# Exploring a minibinder for UPF0122 protein ETP43_08735

Our target is UPF0122 protein ETP43_08735, from Clostridia.

Target sequence: MDRLARQALLYDFYGELLTEHQRNIYEDVVLNDYSLSEVAQDQGISRQGVHDLVKRSTRILEEYEEKLHLVEKFVAVREKVHEIHGLTQHYEEKNLNQVMSRIETLSHSILEEL

Starting binder: PPPPLTPEGILARWENLKRKVRSKVFEVLELLKEGFKEEQKREIIEIIEEIGEIIEEIIRLLQ

The predicted pose of the binder on its target:
């Protein structure tokens, strides 16, 4: 999975657990690609301080994911739903039984993931 | 009252998604038992698109 996409999902799921200060700086640096110098000047702290705060915030988000695995589960379910959708849109009639079996397998996998 | 700093809101959102998605997945499995003729195929497609909308709603609200 793309690193930026993963960082966005971690923030989407766990960002409410950061302080407002951590969220603002994380959003600016990680999601909106502001420079560390710009954020440091805006927040009145050193460039190293911004870097360390982003690093600590990232570790907090990752630690929650290590315990809860919500991003992992979400991605797995989304991928399986996407595959089922593709099967229903782009199958050949001669393979219909194989398509039905695959949809059933993916459906059970979604239930196991949830 | 100040907003909670705990993960209850996150887990509640996840539980709501889980309940909605699981219910619709069970519908797909029941339709597959009846076969995969045009009527069942159309219903399965609609259910899968509804699941996709539930999933994208969560992403959209968070983005």
């Amino acid at each position: 999975m793309d690193r930026l996409a993963r960082q966005a999902l971690l923030y989407d799921f766990y960002g409410e657990l950061l302080t407002e200060h951590q969220r603002n700086i994380y959003e600016d640096v990680v999601l909106n690609d502001y420079s560390l110098s710009e954020v440091a000047q805006d927040q009145g702290i050193s460039r190293q301080g911004v870097h360390d705060l982003v690093k600590r915030s990232t570790r907090i988000l990752e630690e929650y994911e290590e315990k809860l695995h919500l991003v992992e589960k979400f991605v797995a379910v989304r991928e399986k739903v996407h595959e089922i959708h593709g099967l229903t849109q782009h199958y050949e009639e001669k393979n219909l039984n194989q398509v039905m079996s695959r949809i059933e397998t993916l459906s059970h996998s979604i239930l196991e993931e949830l | 009252p100040p907003p909670p700093l705990t993960p209850e809101g996150i887990l509640a959102r996840w539980e709501n998604l889980k309940r909605k998605v699981r219910s619709k997945v069970f519908e797909v499995l029941e339709l597959l038992k009846e076969g995969f003729k045009e009527e069942q195929k159309r219903e399965i497609i609609e259910i899968i698109e509804e699941i996709g909308e539930i999933i994208e709603e969560i992403i959209r609200l968070l983005q």

Every structure and outcome you meet here is a computed prediction, not a laboratory measurement.

## L to Q at position 11, A to S at 12, G to A at 52

With these three mutations, predicted affinity goes down sharply. On the binder's first helix, L11 only grazes target L70, and A12 has no steady partner. On its second helix, G52 brushes target V81. After the change, the binder cannot be placed on the target with confidence. Such light contacts don't explain so large a loss, and the starting sequence remains our working design.

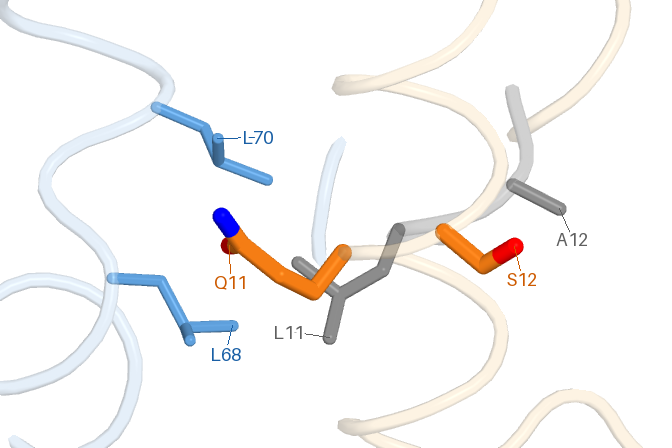
L to Q at position 11 and A to S at 12 near target L68 and L70, with old side chains gray, new ones orange and target residues blue. Throughout, dashed lines are the polar contacts of just the one model drawn; some don't hold up in repeat predictions, and the text doesn't count them.

## L to H at position 29, L to K at 32, I to H at 45

For this variant, computed affinity falls far below that of the working design. Binder L29 lies against target E104, S107 and H108, binder L32 against target I103 and E104, and binder I45 against target T88. With all three made polar, no reliable binding arrangement emerges. Lost hydrophobic packing is the likely cause, though we can't single out one mutation.

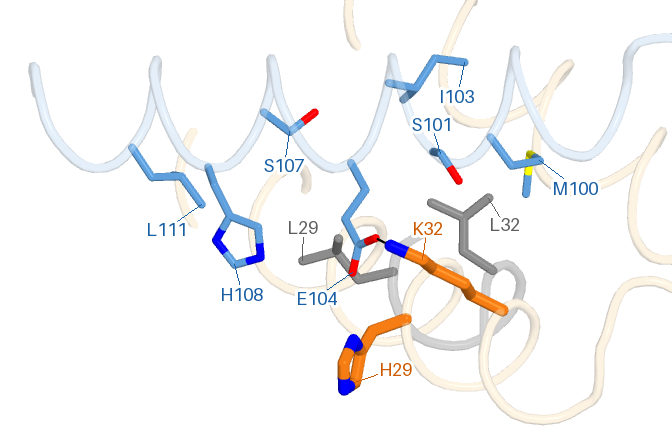
L to H at position 29 and L to K at 32, beside target I103, E104, S107 and H108.

## L to Y at position 32

With tyrosine here, the binder's hold is expected to loosen greatly. The leucine, late in the first helix, rests on target I103 and E104, while the variant has no dependable placement. Perhaps this spot suits a compact aliphatic side chain better than a long ring with a polar tip. We keep leucine.

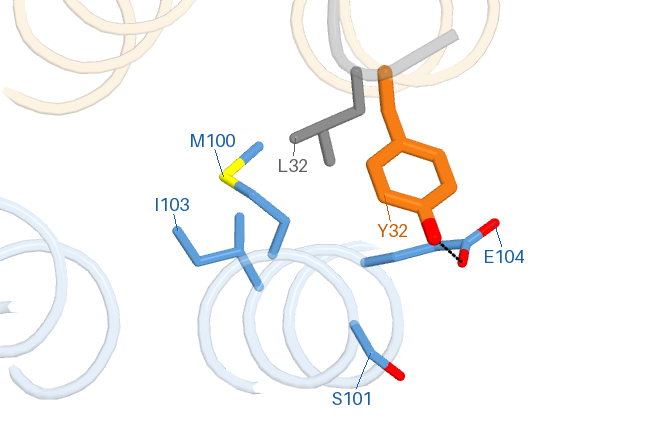
L to Y at position 32, with target M100, S101, I103 and E104.

## E to H at position 49

In this binder, histidine at 49 reduces predicted binding. The glutamate, on the second helix, hardly reaches target H85, whereas histidine both packs against it and forms a hydrogen bond. So the contacts don't explain the result, and we learn that an added hydrogen bond is no guarantee of improvement. Glutamate stays.

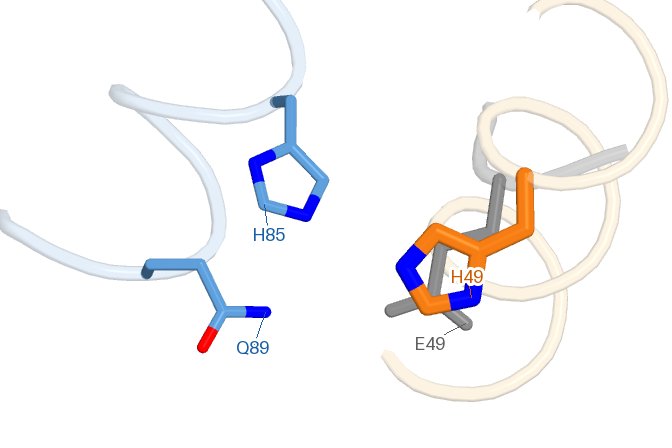
E to H at position 49, with target H85 and Q89.

## K to R at position 18

Think of this mutation as a predicted upgrade to binding. The lysine, on the first helix, leans on L114, the last residue of the target chain. Arginine keeps that contact and adds a hydrogen bond to the same residue's backbone. Its broad guanidinium group may reach a backbone oxygen more easily in this setting. R18 enters the working design.

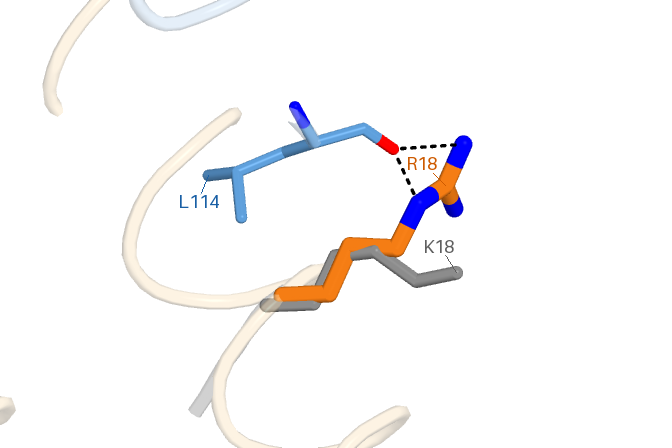
K to R at position 18, beside target L114.

## I to N at position 10

Predicted affinity for the asparagine variant drops steeply. Binder I10, early in the first helix, nestles against target Y14 and L17. Asparagine is similar in size but polar, and with it the binder's position becomes uncertain. I infer that these aromatic and aliphatic partners need a hydrophobic neighbour, and isoleucine stays.

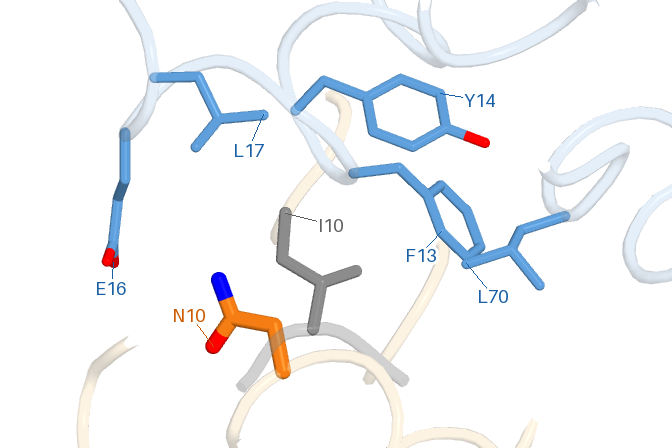
I to N at position 10, laid onto the earlier design's pose near target F13, Y14 and L17.

## W to L at position 14

Put leucine here, and modelled affinity decreases greatly relative to the working design. Binder W14 reaches from the first helix to target F13, L70, K73, F74 and L114, bridging distant parts of the target sequence. The variant yields no convincing complex. Since leucine is hydrophobic too, the size and flat shape of the indole probably matter. We keep tryptophan.

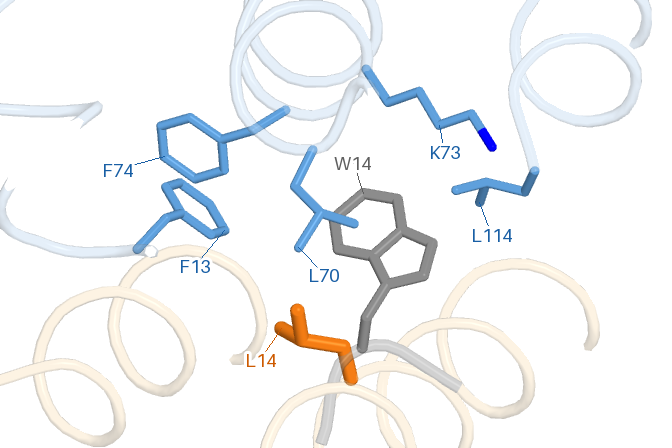
W to L at position 14, among target F13, L70, K73, F74 and L114.

## I to K at position 10, I to A at 55, L to H at 62

With these mutations present, the binder's predicted hold loosens drastically. Beforehand, binder I10 meets target Y14 and L17, binder I55 meets target F74, and L62, in the binder's tail, meets target D12 and F13. Afterwards there is no trustworthy placement, so we set the variant aside. The asparagine result makes a charge at position 10 a natural suspect, but the other mutations may contribute.

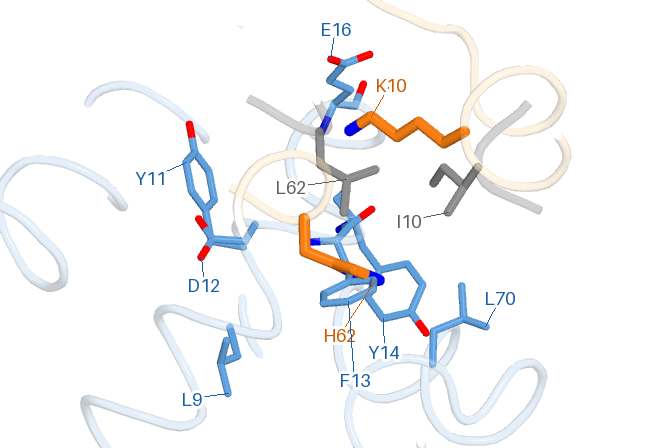
I to K at position 10 and L to H at 62, laid onto the earlier design's pose near target D12, F13 and Y14.

## F to L at position 36

In this binder, leucine at 36 weakens computed binding. From the loop between the binder's helices, F36 touches target Y91, L96, M100 and I103. Leucine keeps only L96 and M100 of those partners, and binder V25 also loses target I110. The smaller side chain seems to fill the site less well in this particular design, so we don't adopt it.

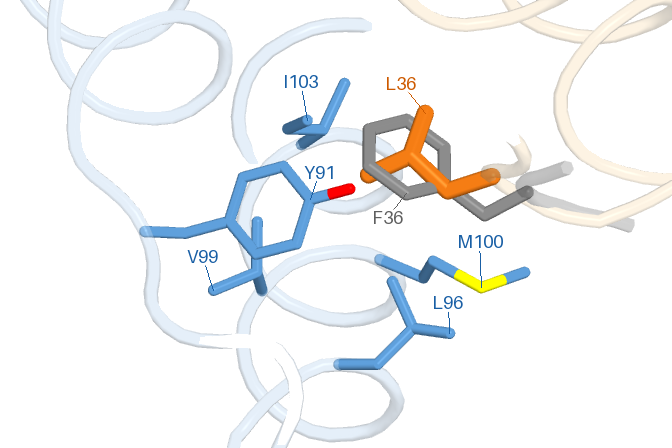
F to L at position 36, with target Y91, L96, M100 and I103.

## F to L at position 36, G to K at 52, I to E at 55

Think of this trio as an upgrade to predicted binding. Binder L36 again touches target L96 and M100, but now also packs against target Y91 and hydrogen-bonds to it through its own backbone. Where glycine had no steady contact, binder K52 lies against target H85 and hydrogen-bonds to it. Binder E55 keeps isoleucine's contact with target F74 and adds target R78, whose positive charge may suit it.

Elsewhere, binder R13 gains a salt bridge to target E16, while binder L17 and I44 pick up target F74 and T88, respectively. Since L36 alone is unfavorable, the benefit presumably depends on one or both of its companions. All three join the working design.

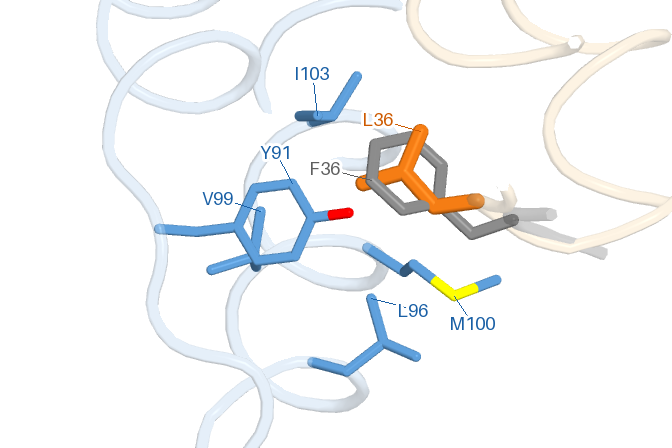
F to L at position 36 within the triple variant, with target Y91, L96, M100 and I103.

## K to Q at position 52, E to S at 55, I to V at 59

Predicted affinity for this variant goes down a long way. Binder Q52 touches target V81, giving up lysine's hold on target H85. Binder S55 retains target F74 but not R78. In the binder's tail, I59 covers target D12 and F74, whereas valine merely skims the aspartate. Binder I10 also loses target E16, and binder L17 loses target F74. The shorter side chains may simply lack the reach, and none is kept.

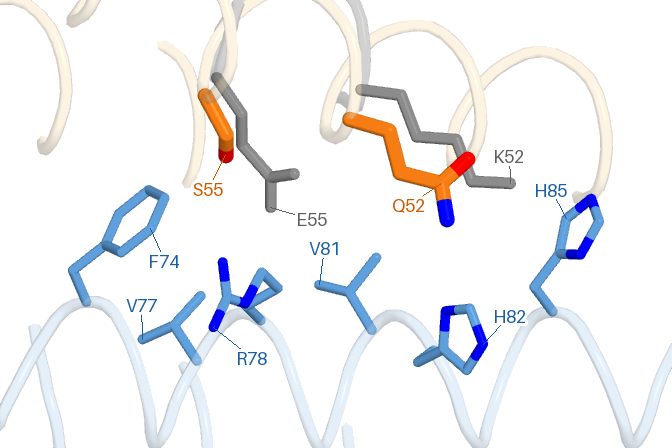
E to S at position 55 and K to Q at 52, with target F74, R78, V81 and H85.

## R to M at position 22, F to Q at 26, E to D at 49

Make these mutations, and computed affinity sinks far below the working design's. On the first helix, binder R22 hydrogen-bonds to the backbone of target L111 and lies along target L111 and L114. Binder F26 also covers target L111, while binder E49 only brushes target H85. The variant has no well-defined binding mode, and we drop it. Methionine cannot supply arginine's hydrogen bond, which may contribute, but that mutation isn't tested alone.

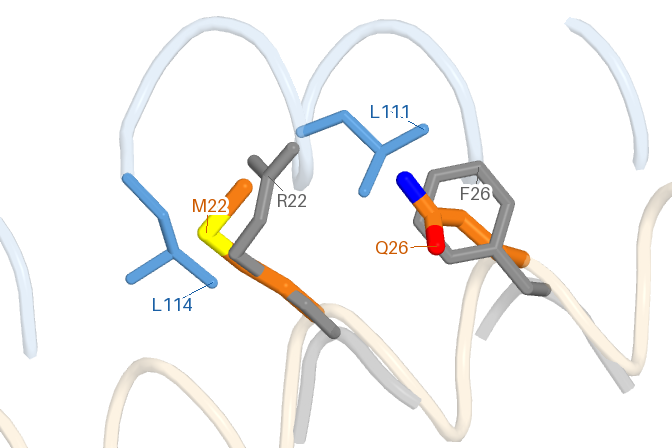
R to M at position 22 and F to Q at 26, with target L111 and L114.

## F to Q at position 26, K to R at 41, L to A at 62

With these three present, the binder's hold is expected to stay about the same. Binder Q26 keeps only a faint touch on target L111, binder A62 lets go of target D12 and F13, and binder I10 loses target E16. On the second helix, binder R41 retains lysine's contact with target T88, adds a hydrogen bond to its backbone and reaches target Y91. Gains and losses may cancel, or each may be small. The working design is unchanged.

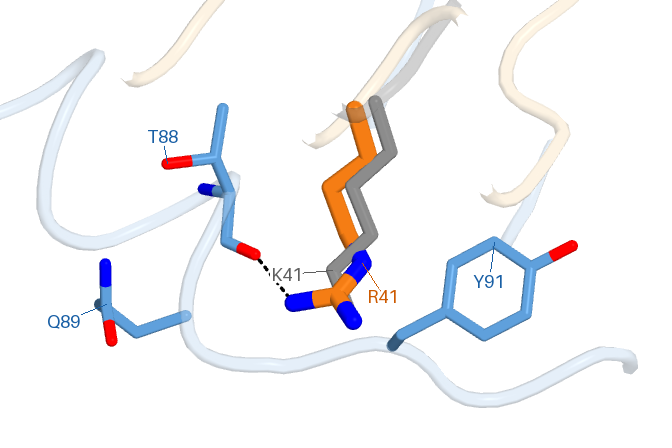
K to R at position 41, with target T88, Q89 and Y91.

## L to F at position 17, I to L at 48, L to G at 62

In this binder, the combination boosts predicted binding. On the first helix, binder L17 touches target F74, and phenylalanine extends that to target L114. On the second, binder L48 keeps target I84 and H85 but gives up V81. Binder G62 releases target D12 and F13, and the hydrogen bond to target H85 passes from binder K52 to E49.

The larger ring may fill out the hydrophobic cluster around binder W14, though we can't credit any one mutation. We carry all three forward.

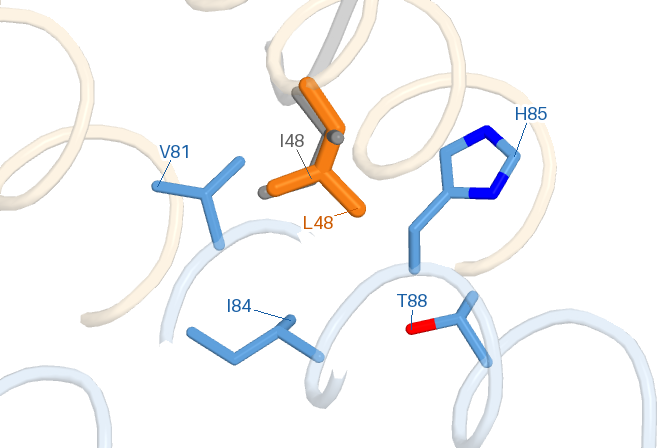
I to L at position 48, with target V81, I84, H85 and T88.

## R to K at position 18

Think of this reversal as roughly neutral for modelled binding. Lysine still rests on target L114 but lacks arginine's hydrogen bond to its backbone. Arginine's earlier advantage thus appears to depend on context, perhaps because binder F17 now also holds that target residue. The working design keeps R18.

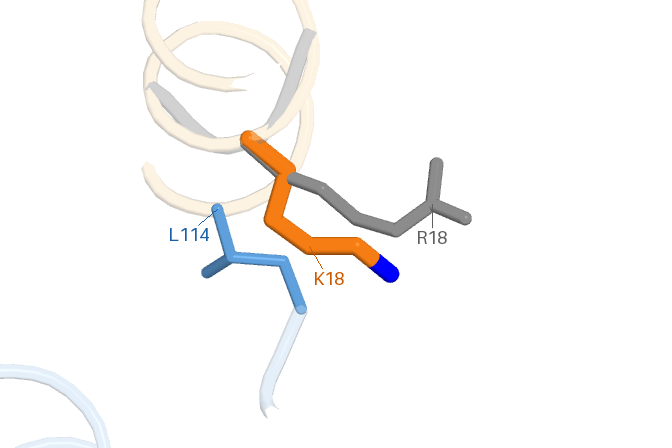
R to K at position 18, beside target L114.

## I to D at position 10, W to Y at 14, R to M at 18

Predicted affinity for this variant falls heavily. Binder D10 loses target Y14 and scarcely reaches target L17. The binder's new Y14 retains target F13 and L70 but loses K73, F74 and L114. Binder M18 touches target L114 without a hydrogen bond.

Elsewhere, binder R22 shifts its hydrogen bond from the backbone of target L111 to that of L114, and target D12 gains a backbone hydrogen bond from binder R13 while losing binder I59. The earlier single mutations point to positions 10 and 14 as the likely trouble. We keep none of these changes.

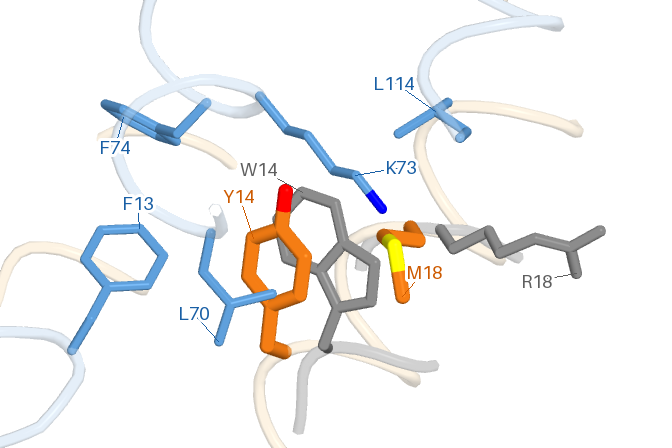
W to Y at position 14 and R to M at 18, with target F13, L70, K73, F74 and L114.

## The resulting design and what the target wants

Our best design carries L to F at position 17, K to R at 18, F to L at 36, I to L at 48, G to K at 52, I to E at 55 and L to G at 62. It is predicted to bind far better than the starting binder, with a confidently modelled interface.

Its sequence: PPPPLTPEGILARWENFRRKVRSKVFEVLELLKEGLKEEQKREIIEILEEIKEIEEEIIRLGQ

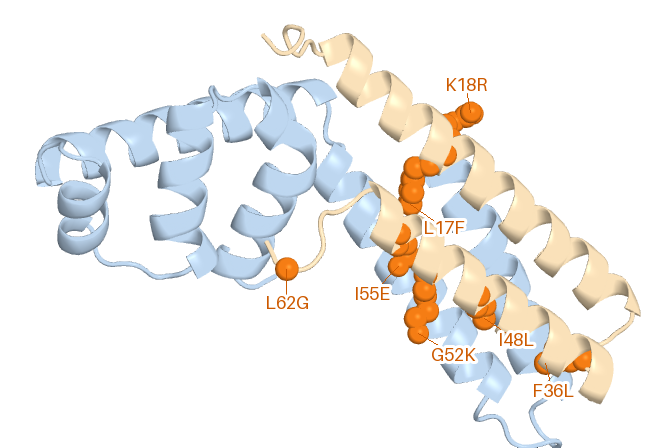
The whole final complex, with the target pale blue, the binder pale orange and side chains that differ from the start as orange spheres.

So what do the predictions favor? On the binder's first helix, single mutations support a hydrophobic isoleucine at 10 against target Y14 and L17, a broad tryptophan at 14 beside target F13 and F74, and leucine at 32 against target I103. With less direct evidence, they favor an aromatic ring at 17, arginine at 22 to meet the backbone of target L111, and leucine at 29. At 18, arginine does at least as well as lysine.

In the binder's loop, phenylalanine at 36 beats leucine as a lone change, yet leucine serves alongside K52 and E55. The second helix pairs aliphatic side chains at 44, 45, 48 and 51 with the target's stretch from V81 to Q89, and places glutamates at 49 and 55 by target H85 and R78. Binder position 62 appears tolerant.

The predictions argue against polar or charged residues at binder position 10, a smaller side chain at 14, tyrosine at 32, histidine at 49, and shortening 52, 55 and 59 together. They favor preserving the hydrophobic anchors and judging each added hydrogen bond in the company of its neighbours.